Mutating a nanobody against an HTH LytTR-type domain

The target is the HTH LytTR-type domain-containing protein of Arcticibacterium luteifluviistationis.

Target sequence: MKILNQPKFLNQTEPSMISHLQASSNYTVLTMKNGKKLISAYHLKTFEILFSDEDFIRINRANLVNSSFIKRTVLSDHGIYIQLKNKEEILIPRRRKAMLQEKYPNLFTTSQTTL

Starting nanobody, numbered sequentially rather than by an antibody scheme: QVQLVESGGGSVQAGGSLRLSCAASGKNLGIYVIGWFRQAPGKEREGVAALLLHVREPYYADSVKGRFTVSLDNAKNTVYLQMNSLKPEDTALYYCAAFRPFGSSTNWLDRVEYWGQGTQVTVSA

Computed backbone of the complex, before any changes:
Amino acid sequence: MKILNQPKFLNQTEPSMISHLQASSNYTVLTMKNGKKLISAYHLKTFEILFSDEDFIRINRANLVNSSFIKRTVLSDHGIYIQLKNKEEILIPRRRKAMLQEKYPNLFTTSQTTL
Amino acid sequence: QVQLVESGGGSVQAGGSLRLSCAASGKNLGIYVIGWFRQAPGKEREGVAALLLHVREPYYADSVKGRFTVSLDNAKNTVYLQMNSLKPEDTALYYCAAFRPFGSSTNWLDRVEYWGQGTQVTVSA
């Protein structure tokens, strides 16, 4: 089978390979689970829709995260954030906590204060 | 579940035009590429044209580029294939298909999740 003129970054990319996506100006940076980065001209909202039946969570305006890459939710003096398996931290805005807790209750069921 | 129903096939003389329709129904259609494949007797099924629904981004095989146009009527969830300047080699059974824009294979045929039943296009010299 010959398929021509398809977008190259969509080929051979499974959602399960992606740890998280970050909005940056007019583009989206996809960080793969192996640490490699891809850049897309699609807005983060486009990926949120395309992955709407996958286990991704829109944490804030700039971050869409594969739930499989979340290590834990952390409560601290400086706010509530998601810790990823690569130890990156993503802030949960206070105004989004109630909605995220309603939509993704398992995100908060094992929350712990850590040092 | 997605269901795809093709219509608009028929017979036409070379140089003529036809418009195929693919009426899509189901939940969450915006995650799909909806496209057209064709299969002539004794040949492999091949991709023709496709549309990534959410952003309305079209894709074409080189053999049809400039002659065929894919479009979406969002209100009816219907993808159209406008086929102009038809040639006898365009004669085939045309299938509507739905697949994700992501996947492990670069071959879109391997990624198809839903097929229509097909509509015949016949172009006579």
């Amino acid at each position: 089978m010959k398929i021509l003129n398809q977008p190259k970054f969509l080929n051979q990319t499974e959602p399960s390979m992606i740890s998280h996506l970050q909005a940056s100006s007019n583009y989206t940076v996809l960080t793969m689970k192996n640490g490699k980065k891809l850049i897309s001209a699609y807005h983060l909202k486009t990926f949120e829709i395309l992955f709407s039946d996958e286990d991704f969570i829109r944490i804030n305006r700039a971050n869409l995260v594969n739930s499989s890459f979340i290590k834990r939710t952390v409560l601290s003096d400086h706010g509530i954030y998601i810790q990823l398996k690569n130890k990156e931290e993503i802030l949960i805005p206070r105004r989004r906590k109630a909605m995220l807790q309603e939509k993704y209750p398992n995100l908060f069921t094992t929350s712990q204060t850590t040092l | 579940q997605v269901q795809l129903v093709e219509s608009g096939g028929g017979s036409v003389q070379a140089g003529g035009s036809l418009r195929l329709s693919c009426a899509a129904s189901g939940k969450n259609l915006g995650i799909y590429v909806i496209g057209w494949f064709r299969q002539a007797p004794g040949k492999e099924r091949e991709g023709v044209a496709a549309l990534l629904l959410h952003v309305r981004e079209p894709y074409y095989a080189d053999s049809v580029k400039g002659r065929f146009t894919v479009s979406l009527d969002n209100a009816k969830n219907t993808v159209y294939l406008q086929m102009n300047s038809l040639k006898p080699e365009d004669t085939a059974l045309y299938y509507c298909a739905a697949f994700r824009p992501f996947g492990s294979s670069t071959n879109w045929l391997d990624r198809v999740e839903y097929w229509g039943q097909g509509t015949q296009v016949t172009v006579s010299a």

All structures and outcomes here come from computation, and none has been measured in an experiment.

The first design makes E57D and P58T in CDR2 and T106V in CDR3. In the starting nanobody, our initial baseline, E57 hydrogen-bonds to target Y42, P58 makes no stable contact, and T106 rests against target N11 and Q12. The combination is predicted to be beneficial and becomes the baseline. D57 keeps the hydrogen bond and also packs against Y42, T58 grazes target F9, and V106 contacts Q12. The pose shifts, bringing binder V33 and L52 onto F9 and V55 onto Y42, while binder W108 loses target Q6. The shorter aspartate may draw CDR2 toward these aromatic rings.

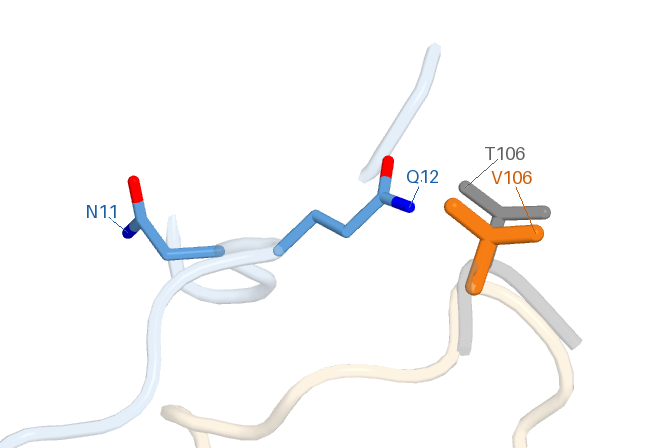
T106V beside target N11 and Q12, with the old side chain gray, the new one orange and target residues blue. The close-ups each come from a single predicted structure, whose polar contacts are dashed; the text goes by what most predictions agree on, which may be fewer bonds.

Next come N28D in CDR1 and R100Y and F102K in CDR3. N28 hydrogen-bonds to target S52, R100 forms salt bridges with target D53 and E54, and F102 nestles among target residues including P15, L30, F47 and F51. The design ranks far worse, with no reliable pose. Placing a charged lysine in a hydrophobic pocket is probably costly, as is giving up the salt bridges.

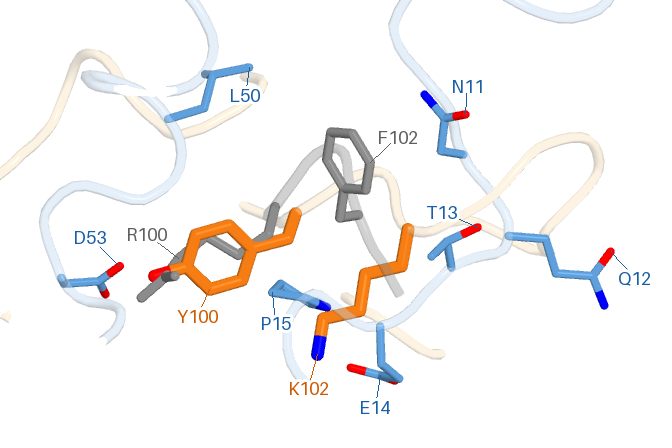
F102K and R100Y, overlaid on the baseline pose near target P15, L50 and D53.

Y59H changes CDR2, while F99M and G103D change CDR3. Y59 lies against target P7 and F9, F99 brushes target L10, and G103 makes backbone hydrogen bonds with the backbone of target N11 and T13. The predicted effect is strongly negative, and the complex cannot be placed with confidence. Such close backbone pairing may leave no room for an aspartate side chain.

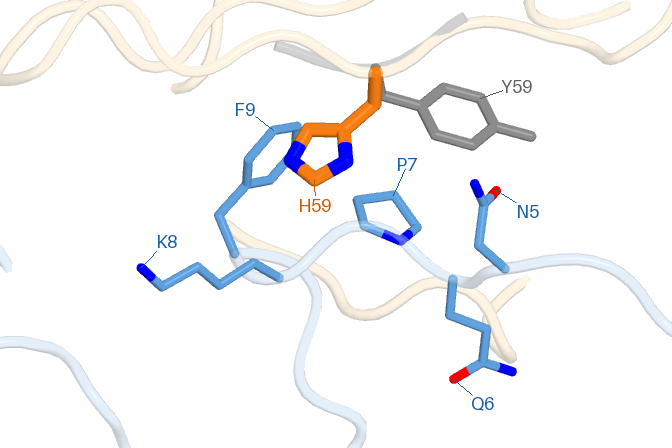
Y59H, overlaid on the baseline pose near target P7 and F9.

Now consider D57L, Y59F and P101A. D57 hydrogen-bonds to target Y42, and Y59 contacts target P7 and F9. P101, in CDR3, pairs its backbone with target N11 and touches target L50. This set is expected to hurt greatly and leaves the pose uncertain. Leucine cannot accept the tyrosine's hydrogen bond, and alanine may loosen a loop that proline stiffens.

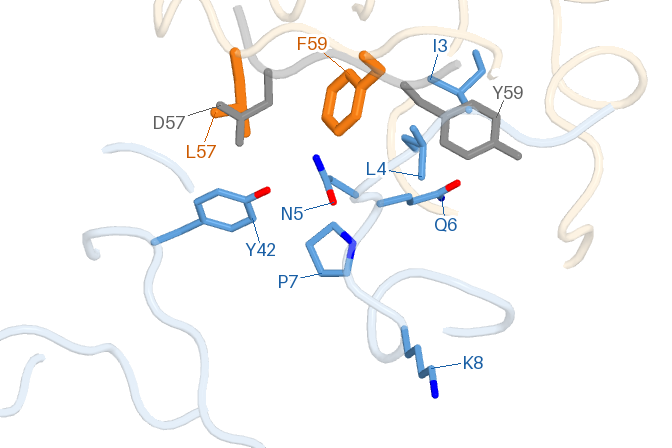
Y59F and D57L near target N5, Q6, P7 and Y42.

Another design joins P101A to L52N and S104G. L52, in CDR2, sits against target F9 and Y42, and S104, in CDR3, hydrogen-bonds to target Q12 and E14. It ranks far worse, and no dependable pose emerges. Asparagine is a polar replacement at a greasy contact, and removing the proline while adding a glycine could make CDR3 too flexible.

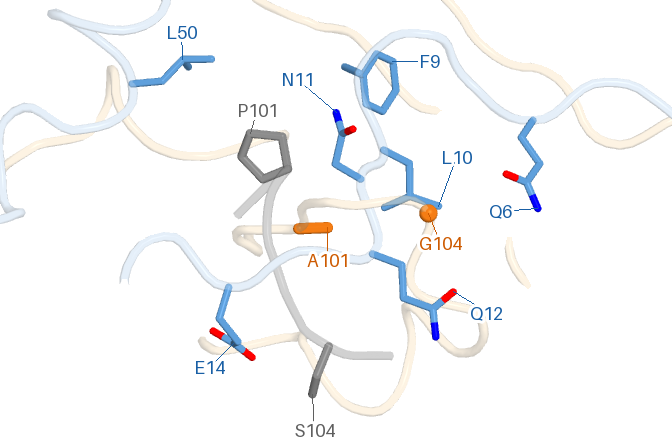
P101A and S104G, overlaid on the baseline pose near target N11, E14 and L50.

N28Y is tried with the CDR2 mutations A50I and V55L. N28 hydrogen-bonds to target S52, A50 just reaches target F9, and V55 leans on target Y42. The result is predicted to be highly deleterious, with no convincing complex. Every replacement is larger, so crowding is plausible, though we cannot say where.

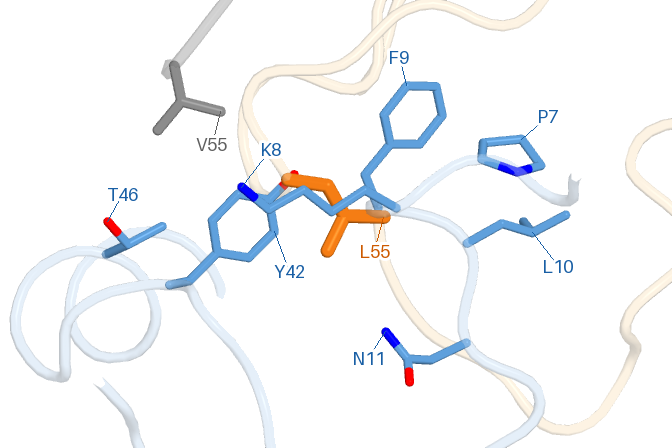
V55L, overlaid on the baseline pose near target Y42 and T46.

D57N and P101T revisit the binder residues that meet target Y42 and target N11 and L50, respectively. The pair ranks far worse and yields no trustworthy pose. Asparagine can still hydrogen-bond, so suspicion falls on the lost charge or the lost proline ring. Every design lacking P101 fares badly, but each carries other mutations too.

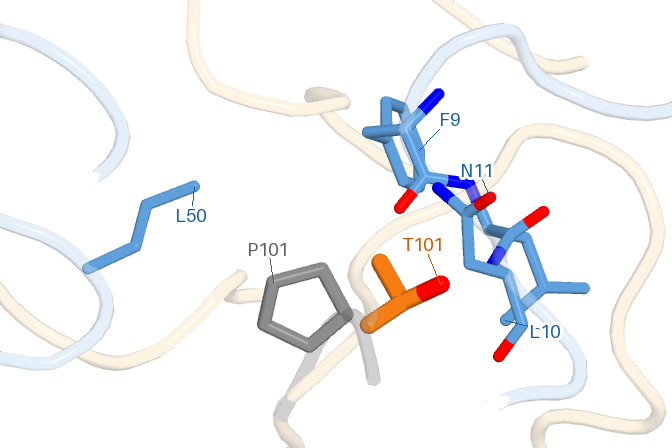
P101T, overlaid on the baseline pose near target N11 and L50.

G30L in CDR1 and H54Y in CDR2 both face a target helix, where G30 skims I49 and L50, and H54 packs against T46 and I49. The predicted effect is positive, and both mutations enter the baseline. The new residues keep the same partners, with binder L30 still making only light contact. As the pose shifts, binder R100 gains a hydrogen bond to the target L50 backbone, while binder V33, L52 and Y59 leave target F9. Tyrosine's larger ring may cover the helix better.

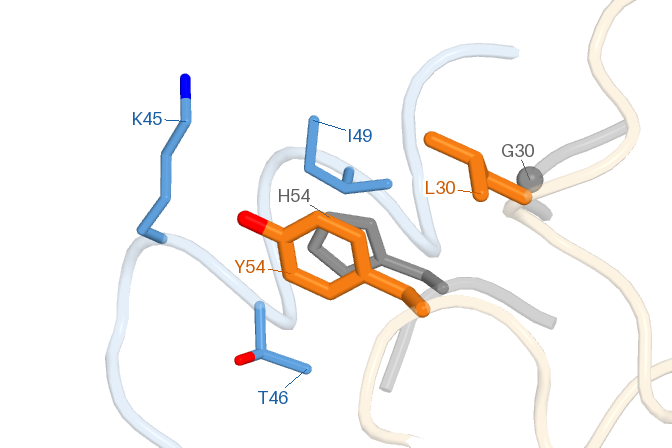
H54Y and G30L beside target K45, T46 and I49.

The next mutations are L30F and R100L. Binder L30 lightly touches target I49 and L50, while R100 bonds to the L50 backbone and forms a salt bridge with target D53. They are expected to hurt severely, and the pose becomes unreliable. Leucine can make neither of arginine's polar interactions, which is a likely cause, although the bulkier phenylalanine may contribute.

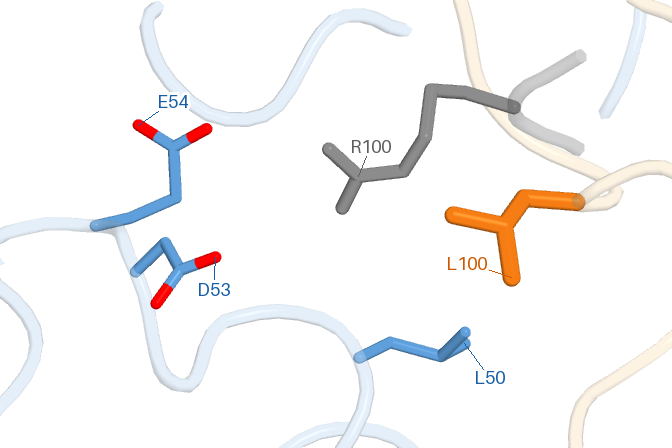
R100L near target L50, D53 and E54.

I31K in CDR1 comes with Y54H and V106S. I31 touches target L50, Y54 covers target T46 and I49, and V106 meets target N11 and Q12. This design ranks worse. K31 keeps L50 and forms a salt bridge with D53, H54 keeps the tyrosine's partners, and S106 retains only Q12. Binder R100 loses its bond to the L50 backbone. The new salt bridge apparently cannot offset the smaller side chains at 54 and 106.

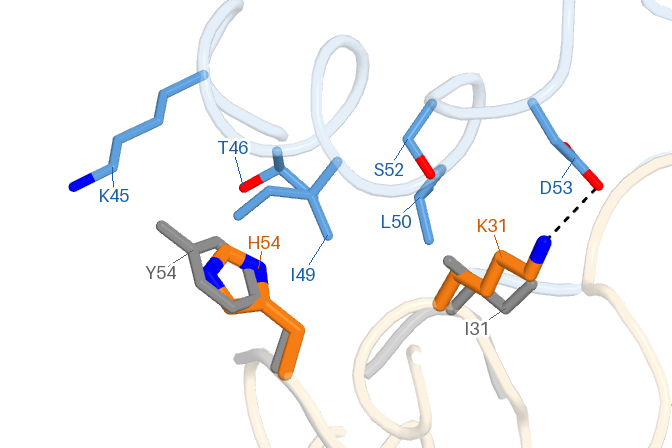
I31K and Y54H near target T46, I49, L50 and D53.

I31K returns, now with V106T, replacing the same contacts with target L50, N11 and Q12. The change is predicted to be neutral, so the baseline stays. K31 again pairs with D53, T106 touches Q12, and R100 again loses its backbone bond. Lysine may simply trade one interaction for another. The previous design's deficit therefore seems to come from H54, or from serine rather than threonine at 106.

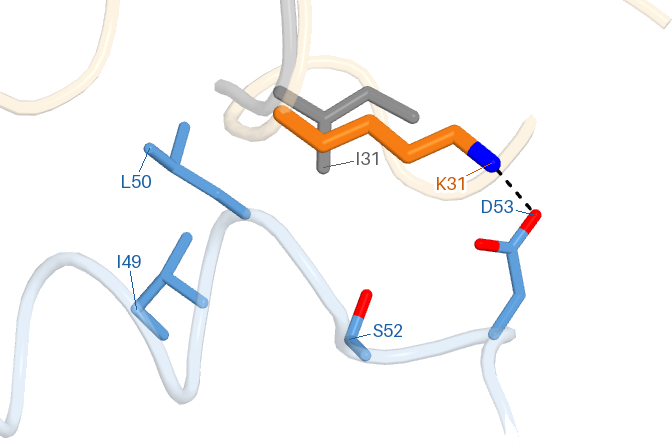
I31K near target L50 and D53.

V33A, R56P and E113A alter CDR1, CDR2 and CDR3 at residues with no stable target contact in the baseline. The design ranks about the same and is not kept. In a shifted pose, A33, L52 and F99 of the binder pack against target F9, while P56 and A113 still make no stable contact. Binder G103 loses its backbone bond to target Q12, which may cancel the gains.

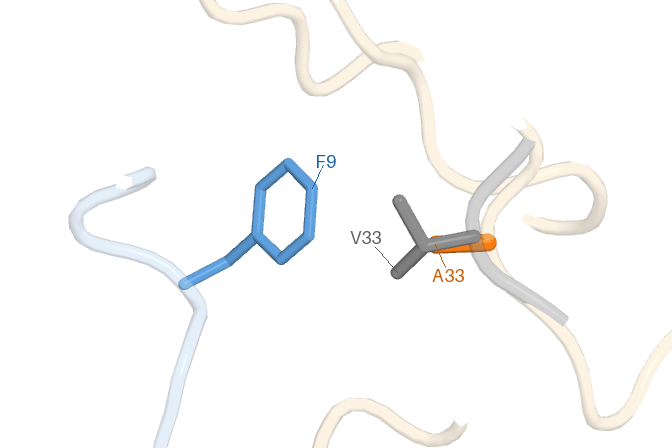
V33A beside target F9.

Three CDR3 residues become histidine in R100H, S104H and V106H. R100 engages target L50 and D53, S104 contacts target E14, and V106 contacts target N11 and Q12. The predicted effect is negative. H104 hydrogen-bonds to E14 and H106 touches N11, but H100 holds no steady contact. Histidine is shorter than arginine and mostly uncharged, so the missing salt bridge is a likely cost, though the complex keeps a pose without it.

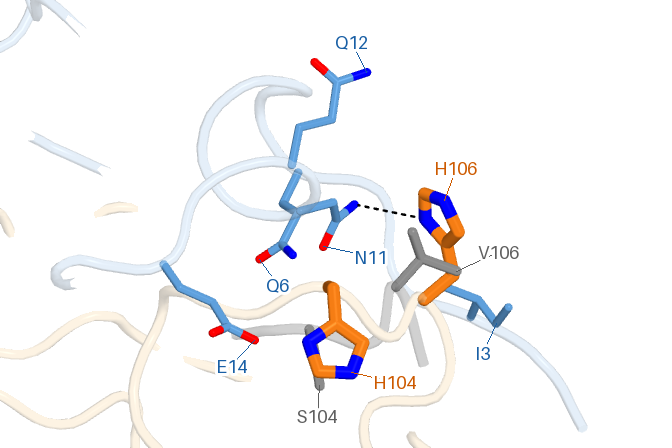
V106H and S104H near target N11, Q12 and E14.

Also in CDR3 are R100S, S104E and R111A. R100 pairs with target D53, S104 lies against target E14, and R111 hydrogen-bonds to target N11. The set is predicted to be strongly deleterious, with no credible pose. Removing two positive charges and adding a negative one beside E14 probably suits this acidic surface poorly.

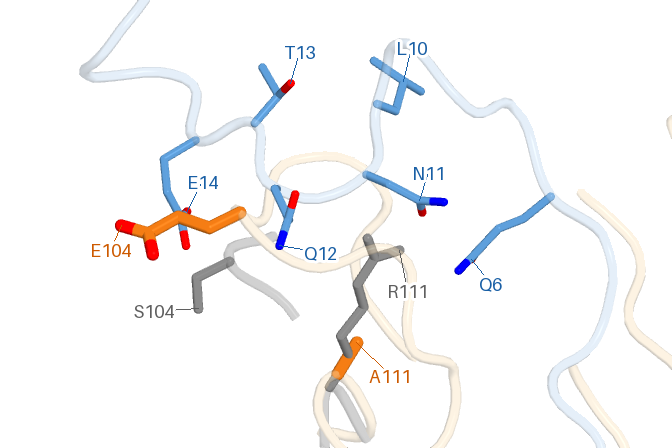
S104E and R111A, overlaid on the baseline pose near target N11 and E14.

Y54F is combined with G103D and R111Y. Y54 covers target T46 and I49, G103 pairs with the backbone of target Q12 and T13, and R111 bonds to target N11. The design ranks far worse, and its placement is uncertain. Y54F removes only a hydroxyl, so G103D, now seen in another large decline, is the stronger suspect, with R111Y also possible.

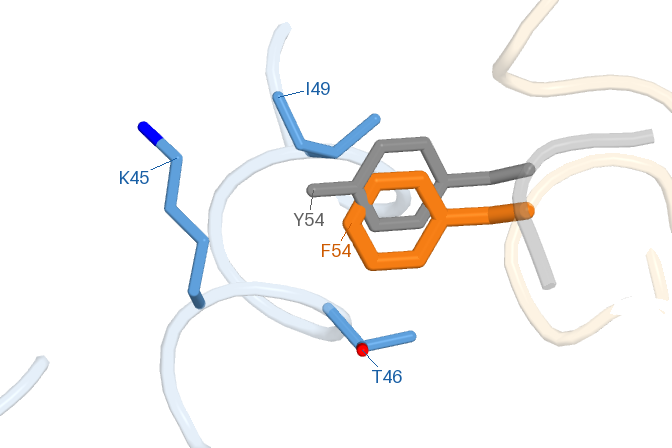
Y54F, overlaid on the baseline pose near target T46 and I49.

Y54H and D57E restore starting residues, alongside V106P. The baseline residues contact target T46 and I49, Y42, and N11 and Q12, respectively. These mutations are expected to hurt. H54 and E57 keep those partners, but P106 only brushes target I3, Q6 and N11, and binder L52 and V55 come off Y42. The longer glutamate may hold CDR2 away from that ring, consistent with the first design.

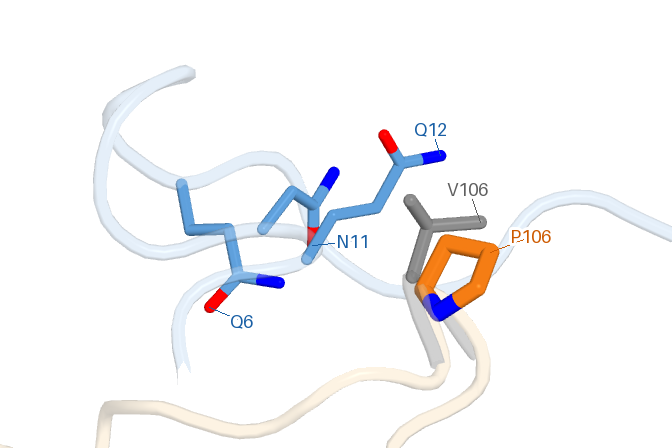
V106P near target Q6, N11 and Q12.

V33A and R56P reappear with S105G in CDR3, all at residues lacking stable target contacts. This design ranks better and becomes the baseline. In a shifted pose, binder A33, L52 and D57 pack against target F9, and Y59 hydrogen-bonds to the target N5 backbone. P56 makes no stable contact, and G105 only grazes target Q12. The smaller alanine may make room for F9, but it did so in the neutral design too. The difference lies in adding S105G or keeping E113, and the contacts do not clearly explain it.

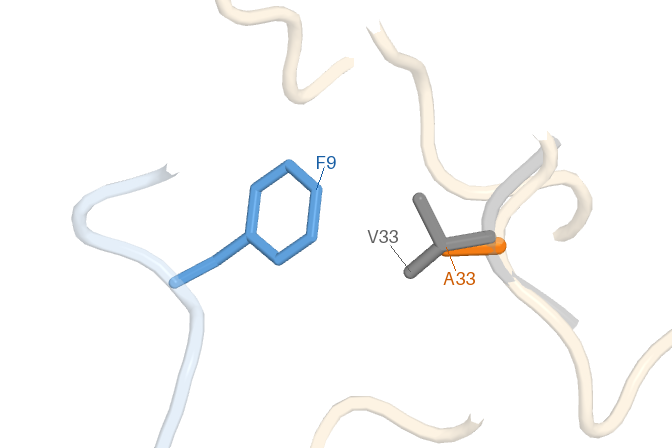
V33A next to target F9.

Consider N28R, L51F and F102L, one in each CDR. N28 now only grazes target S52 and D53, L51 grazes target F9, and F102 fills the pocket of target P15, L30, F47 and F51. The predicted effect is strongly negative, with no reliable pose. Leucine may be too small for that pocket, although the two enlargements could also interfere.

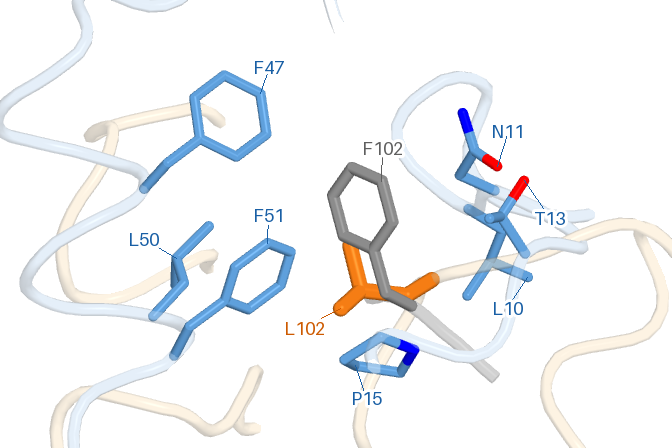
F102L, overlaid on the baseline pose near target P15, F47 and F51.

The best design overall carries G30L, V33A, H54Y, R56P, E57D, P58T, S105G and T106V. It ranks far better than the start, and its interface is predicted with confidence.

Its sequence is: QVQLVESGGGSVQAGGSLRLSCAASGKNLLIYAIGWFRQAPGKEREGVAALLLYVPDTYYADSVKGRFTVSLDNAKNTVYLQMNSLKPEDTALYYCAAFRPFGSGVNWLDRVEYWGQGTQVTVSA

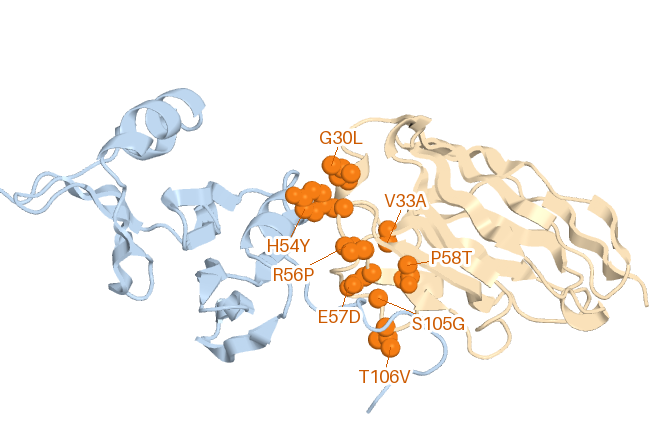
The final complex, with the target pale blue, the binder pale orange and side chains that differ from the start as orange spheres.

Since the mutations come in groups, the preferences at single positions are inferences. In CDR3, the predictions favor an aromatic F102 in the pocket of target P15, L30, F47 and F51, with rigid P101 and tiny G103 pairing with the target backbone at N11 and T13. They favor positive R100 opposite target D53 and E54, small polar S104 at target E14, and R111 bonding to target N11. Binder Y59 and W108 supply aromatic surfaces for target Q6 and P7.

Around target F9 and Y42, the predictions favor a small A33, hydrophobic L52 and V55, and a short hydrogen-bond acceptor in D57. Along the target helix, they favor Y54 over T46 and I49. They disfavor a charged or smaller residue at 102, replacing P101 or R100, aspartate at 103, and added negative charge near the target's acidic residues.